User: The target is a Bacillota Impact N-terminal domain-containing protein, possibly just one domain of it: MNYKTIKNDGIFEEEIKKSRFICQLKRVDTEEEGRQFIAQIKKEHYKATHSCSAMIIGEHAEIKRSSDDGEPSGTAGVPMLTVLEKQGLTNVVAVVTRYFGGIKLGAGGLIRAYSGSVANALKENWSS

The starting nanobody is: QVQLVESGGGLVQAGGSLRLSCAASGFIIENHFMRWYRQAPGKEREWVAAILSSGGSTYYADSVKGRFTISRDNAKNTVYLQMNSLKPEDTAVYYCNVREILDYSPSKSYWGQGTQVTVSA

Here is the predicted structure of the unmutated complex.
Amino acid sequence: MNYKTIKNDGIFEEEIKKSRFICQLKRVDTEEEGRQFIAQIKKEHYKATHSCSAMIIGEHAEIKRSSDDGEPSGTAGVPMLTVLEKQGLTNVVAVVTRYFGGIKLGAGGLIRAYSGSVANALKENWSS
Amino acid sequence: QVQLVESGGGLVQAGGSLRLSCAASGFIIENHFMRWYRQAPGKEREWVAAILSSGGSTYYADSVKGRFTISRDNAKNTVYLQMNSLKPEDTAVYYCNVREILDYSPSKSYWGQGTQVTVSA
């Protein structure tokens, strides 16, 4: 195996200013598997305000995708992707679902919430 | 003074069932995201199941999906893991986890002492 990926799938939840952020990590081998996972989560959480995503696929990380899913541009998907990239990961998809709690976080707050959710999910997904 | 105490582990033959309990004190489980993890000898700890802080939605690792069920009893302040159709690969120490959800400080994870589950062929 000539690449780094997550050891196991995982899930992490936190509340920030009354919004719930639920990060789900899945080990995937293809972009289609990643897209299927994202679609499954959007269907399951159809009442959620946003289900933002990032994935990196390929032995050489040749496929990188992200989505803000209705959050302001650049505030969710790219921060999430950046966390995956900085960890040197590939063959992984992260989806962060937000249930809006009525309090706006601002662009900086959103960037920290989405990147933090992925970082914390990675950190707690295996031994602590 | 959050405390989690797991119980219900033991020795069982493949195909059998066990129900693990995680009794919580120092917080009210109804409002908390709680998870089960396991660690087999020589392996890293891995996530097994989760129950969300609201709505009671549940999530499972692929290796246990359809066989394990996480639940909670708010009146007893206890989280359960019902394990059916057990396999030798399920042999591990099982840990309950809660993450403290606070708006104003870095959140902290709490772990129980663990309970041993051994599944013989």

Where does it sit?

Reply: It covers the target's strand around Ile11 to Glu14, the nearby Glu44 and His45, and the helix running toward Glu124. Numbering is sequential along each chain and follows no antibody scheme. Every structure and outcome here is computed, and no affinity is measured.

User: What does F33A do?

Reply: The binder's Phe33, in CDR1, lies against target Ile11, Phe12 and Glu13. Alanine is predicted to impair binding severely. No reliable complex emerges, probably because a methyl group cannot cover the stretch of strand that the ring does.

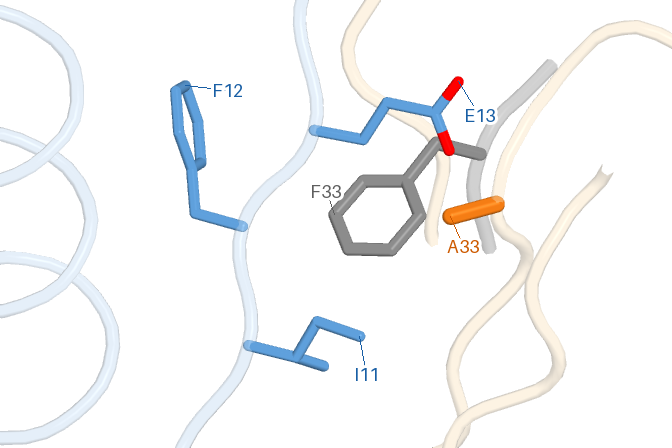
F33A beside target Ile11, Phe12 and Glu13, with the old side chain gray, the new one orange and target residues blue. Here and below, any dashes link polar atoms that lie close in one sampled model; some don't hold up in repeat predictions, and the text doesn't count them.

User: And F33W+L52T+S53P?

Reply: Beside Phe33, CDR2's Leu52 touches target Glu13 and Ile22, while its Ser53 hydrogen-bonds to Glu13 through backbone and side chain. This variant is predicted to bind far more weakly, and its placement is uncertain. Proline lacks a backbone NH and tryptophan may crowd the strand, but neither can be singled out.

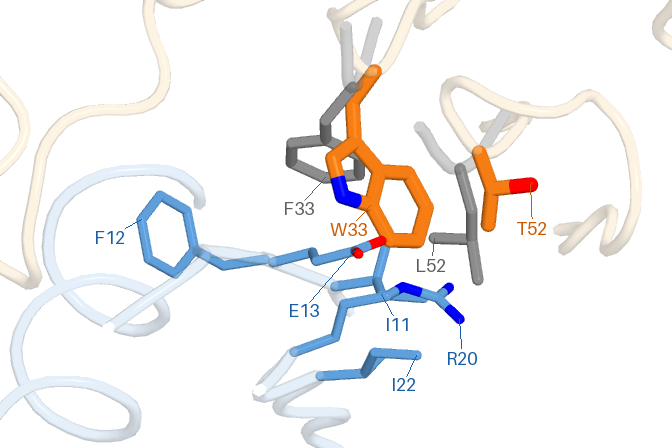
F33W and L52T near target Ile11, Phe12, Glu13 and Ile22.

User: What about F33L+S53L+I101G?

Reply: This changes two of the same strand contacts, plus CDR3's Ile101, which rests against target Glu15. The combination is expected to hurt. With no dependable structure, lost ring contact, crowding at 53 and a looser CDR3 all remain possible causes.

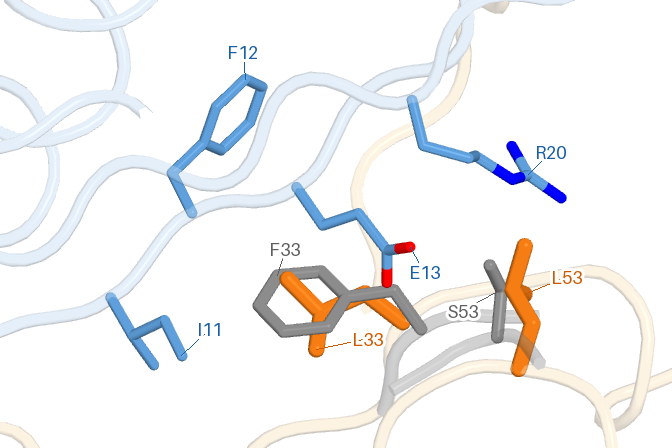
F33L and S53L near target Ile11, Phe12 and Glu13.

User: How does L52N+Y59H+D103G fare?

Reply: Along with Leu52, it replaces CDR2's Tyr59, which touches target Ile11, Gln24 and Glu44 and hydrogen-bonds to Glu44 and His45. The binder's Asp103 sits near the like-charged target Glu15. A large loss of binding is predicted, without a settled pose. Losing nonpolar surface in CDR2 may outweigh any relief of repulsion.

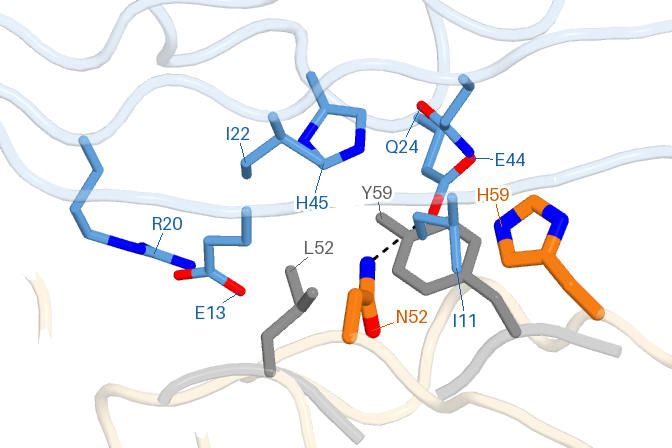
Y59H and L52N near target Ile11, Glu13, Ile22, Glu44 and His45.

User: And Y59D alone?

Reply: Tyr59 spans the gap from target Ile11 to Glu44 and His45. Aspartate is expected to hurt badly. The nanobody finds no clear placement, plausibly because the mutation removes the ring and brings negative charge toward the target's Glu44.

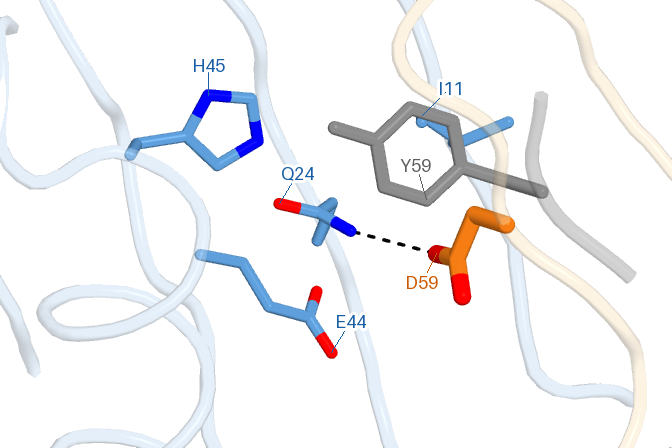
Y59D with target Ile11, Gln24, Glu44 and His45.

User: What happens with R99Q+I101S+S105G?

Reply: In CDR3, Arg99 touches target Phe12 and forms a salt bridge with Glu124, Ile101 meets Glu15, and Ser105 has no consistent partner. The variant is predicted to improve binding and becomes the running best. Gln99 keeps the Phe12 contact, Ser101 hydrogen-bonds to Glu15's backbone, and Gly105 stays free. The binder's Asp103 now pairs with target Lys17, and its Tyr104 reaches Gly109. The loop may settle better as a whole, despite losing the Arg99 salt bridge.

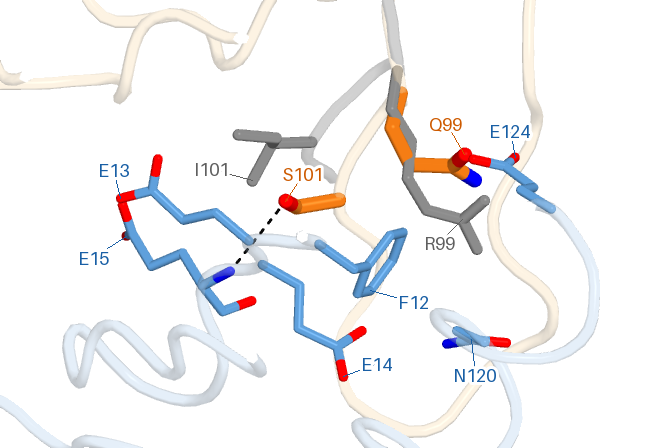
R99Q and I101S near target Phe12, Glu15 and Glu124.

User: On that background, what does S53A+S54T+P106Q do?

Reply: The binder's Ser53 hydrogen-bonds to target Glu13 and its Ser54 to Arg20, while Pro106 makes no lasting contact. This variant is predicted to bind much more tightly, so all three mutations carry forward. Ala53 retains the backbone bond to Glu13. Thr54 bonds to Glu13 through backbone and side chain and still holds Arg20, and Gln106 grazes target Asn120 and Lys123. A closer fit around Glu13 could contribute, though no mutation is isolated.

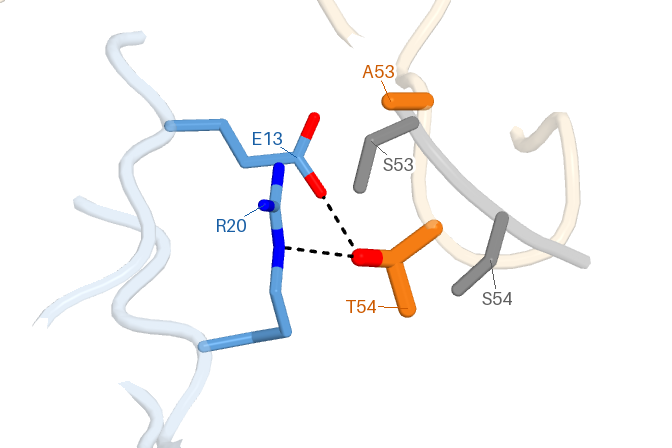
S54T and S53A beside target Glu13 and Arg20.

User: What about F33Y+S107N+S109P?

Reply: In the running best, Phe33 touches target Phe12 and Glu13. CDR3's Ser107 hydrogen-bonds to target Asn120 and Lys123, and its Ser109 to Glu124. The variant is predicted to impair binding sharply. The nanobody shifts: Tyr33 bonds to target Ile11's backbone, Asn107 turns to Glu14, and Pro109 loses contact. A weakened hold on the helix is one plausible cause.

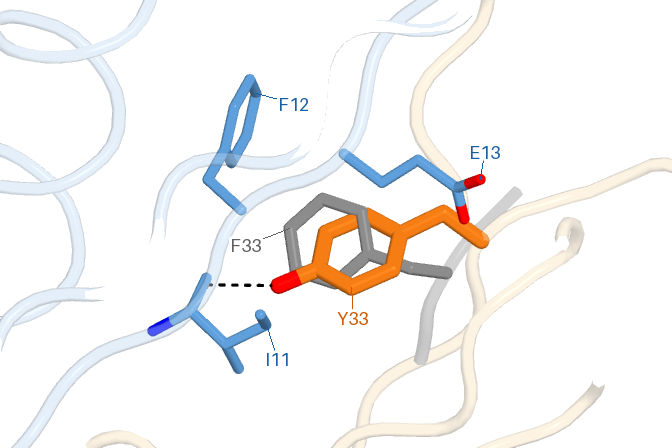
F33Y beside target Ile11, Phe12 and Glu13.

User: And F33R+S101K+S107E?

Reply: Besides Phe33 on the strand and Ser107 on the helix, this replaces Ser101, which now hydrogen-bonds to target Glu14. Much weaker binding is predicted, with no trustworthy arrangement of the chains. Long, charged side chains may fit poorly where a ring and small hydroxyls sit.

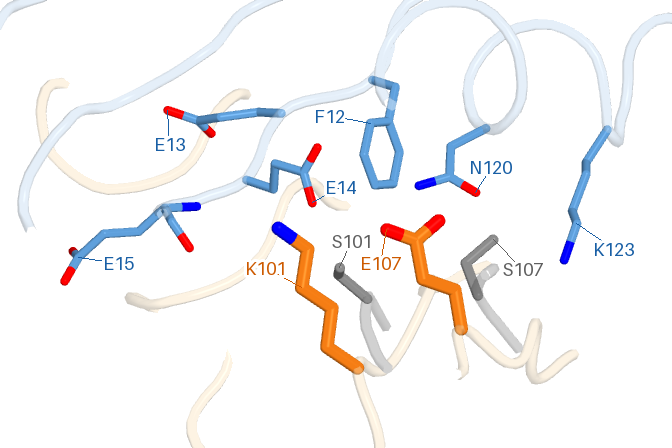
S107E and S101K near target Glu14, Asn120 and Lys123.

User: What does the reversion T54S show?

Reply: The binder's Thr54 hydrogen-bonds to target Glu13 and Arg20. Serine is predicted to leave binding about the same, and threonine stays. Ser54 keeps the Glu13 bonds and still touches Arg20 without bonding to it. Threonine's methyl group therefore seems unlikely to explain the earlier gain alone.

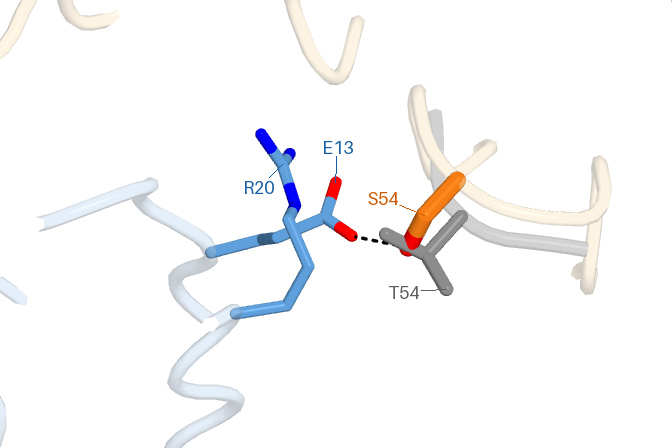
T54S beside target Glu13 and Arg20.

User: How about A50Y+Y59S+Q106L?

Reply: CDR2's Ala50 brushes target Ile11, Tyr59 links Ile11 with Glu44 and His45, and Gln106 skims the helix. Little change in binding is expected, and the running best stands. Tyr50 covers target Asp9 and Ile11, Ser59 bonds to Asp9, and Leu106 remains peripheral. The binder's Ser57 also bonds to target Glu44. The new ring may compensate for the lost one, so Tyr59 appears replaceable in this setting.

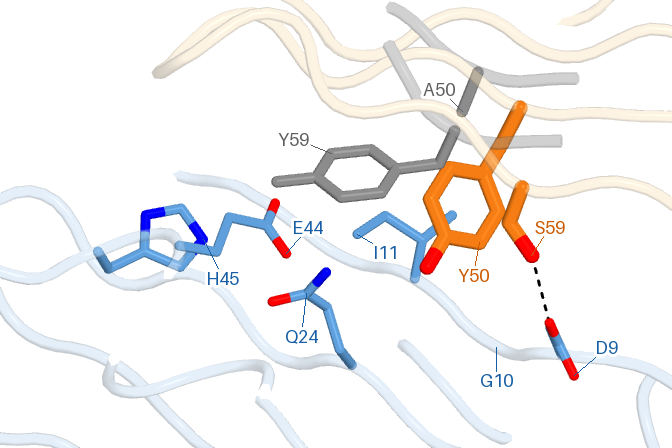
Y59S and A50Y near target Asp9, Ile11, Glu44 and His45.

User: And R35W+A53G+S107A?

Reply: CDR1's Arg35 hydrogen-bonds to target Ile11's backbone, Ala53 bonds to Glu13, and Ser107 holds the helix. Together the mutations are expected to hurt greatly, and the binding mode is unresolved. Added bulk at 35, flexibility at 53 or the missing hydroxyl at 107 could each matter.

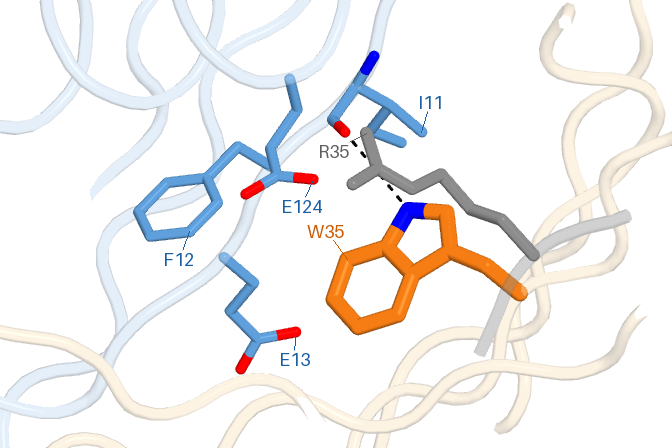
R35W near target Ile11, Phe12 and Glu124.

User: What does F33L+Y104P+S109E do?

Reply: Phe33 sits on the strand, Tyr104 nestles among target Ile16, Arg112 and Ala113, and Ser109 bonds to Glu124. The variant is predicted to bind more weakly. Leu33 keeps the strand contacts, but Pro104 reaches only Arg112, and the binder's Glu109 faces target Glu124. Lost packing and charge repulsion are both reasonable suspects.

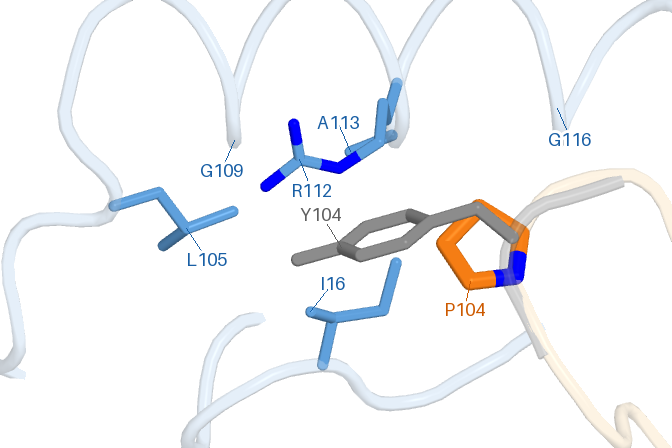
Y104P near target Ile16, Arg112 and Ala113.

User: And Y104G by itself?

Reply: Tyr104 bridges target Ile16 and the helix at Arg112 and Ala113. Removing its side chain is predicted to impair binding heavily. Gly104 makes no stable contact, which suggests that the ring anchors CDR3, although glycine may also loosen the loop.

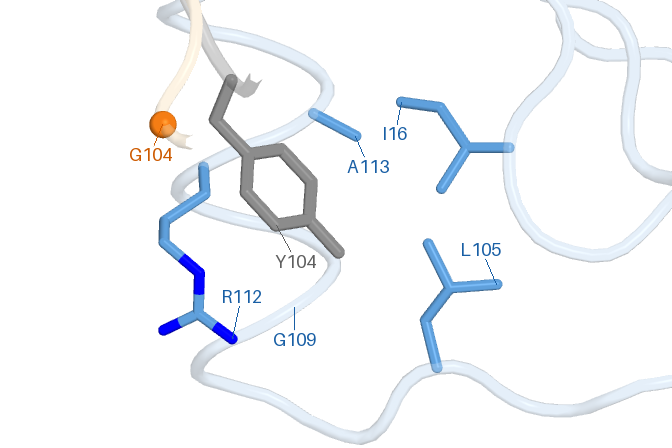
Y104G beside target Ile16, Arg112 and Ala113.

User: What about G105Y?

Reply: The binder's Gly105 lies lightly against target Gly116, Asn120 and Lys123. Tyrosine is expected to hurt considerably. It contacts target Arg112 and Gly116 and bonds to Ser115, but the binder's Gln99 loses a hydrogen bond to target Asn120's backbone. The bulky ring may disturb the loop's seating more than its new contacts repay.

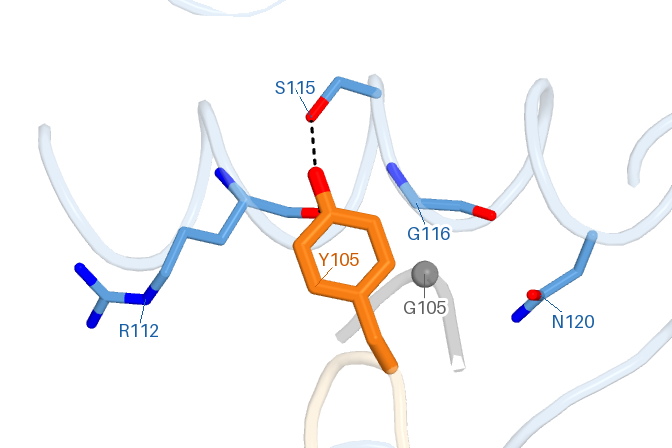
G105Y near target Arg112, Ser115, Gly116 and Asn120.

User: How does S107H fare?

Reply: Ser107 bonds to target Asn120 and, through its backbone, to Lys123. With histidine, the nanobody is predicted to bind far more weakly. His107 leans on target Phe12 instead, while the binder's Gln99 and Ser101 lose their bonds to Asn120 and Glu14. A small hydroxyl side chain seems to suit this polar network, consistent with the other variants at 107.

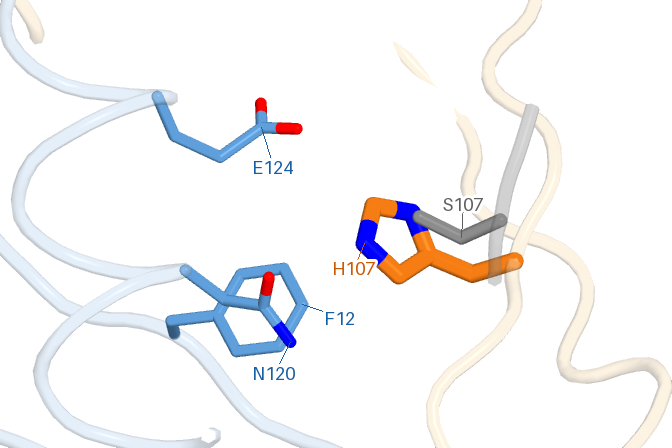
S107H near target Phe12, Asn120 and Glu124.

User: And S57W?

Reply: CDR2's Ser57 has no regular partner in the running best. Tryptophan is predicted to improve binding and is kept. Its ring lies against target Glu44 and His45, probably adding buried surface while the existing anchors stay in place.

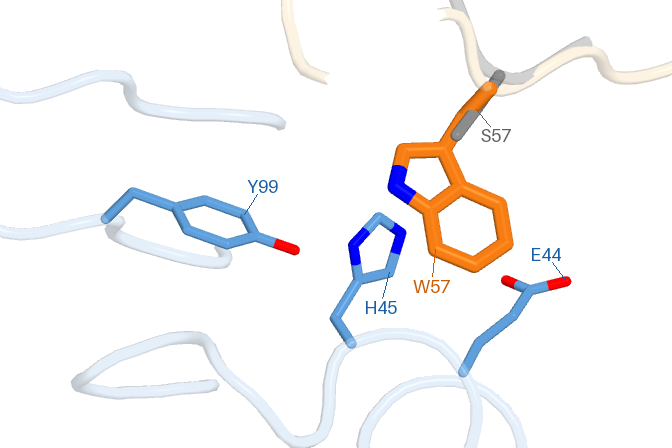
S57W near target Glu44, His45 and Tyr99.

User: Which design is best overall?

Reply: The one carrying S53A+S54T+S57W+R99Q+I101S+S105G+P106Q, which is predicted to bind much more tightly than the start, with a confidently modelled interface. Its sequence is: QVQLVESGGGLVQAGGSLRLSCAASGFIIENHFMRWYRQAPGKEREWVAAILATGGWTYYADSVKGRFTISRDNAKNTVYLQMNSLKPEDTAVYYCNVQESLDYGQSKSYWGQGTQVTVSA

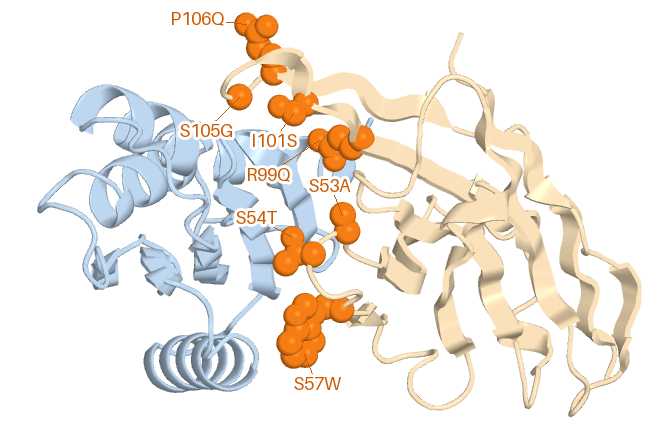
The final complex, with the target pale blue, the binder pale orange and side chains that differ from the start as orange spheres.

User: So what does this target want from a binder?

Reply: The predictions favor aromatic rings at separate patches: Phe33 over target Ile11 to Glu13, Tyr104 among Ile16, Arg112 and Ala113, and Trp57 against Glu44 and His45. Tyr59 also covers Ile11, though serine is tolerated there in a variant carrying Tyr50.

Between the rings, they favor close hydrogen bonding. Ala53's backbone and a threonine or serine at 54 hold target Glu13, and Arg35 meets Ile11's backbone. In CDR3, Ser101 pairs with Glu14, Gln99 and Ser107 with Asn120, and Ser109 with Glu124.

They disfavor stripping the ring from binder position 33 or 104, adding bulk at 105 or 107, and placing an acid at 59 near the target's Glu44. An acid at 109, facing Glu124, also looks risky, though it appears only alongside other mutations.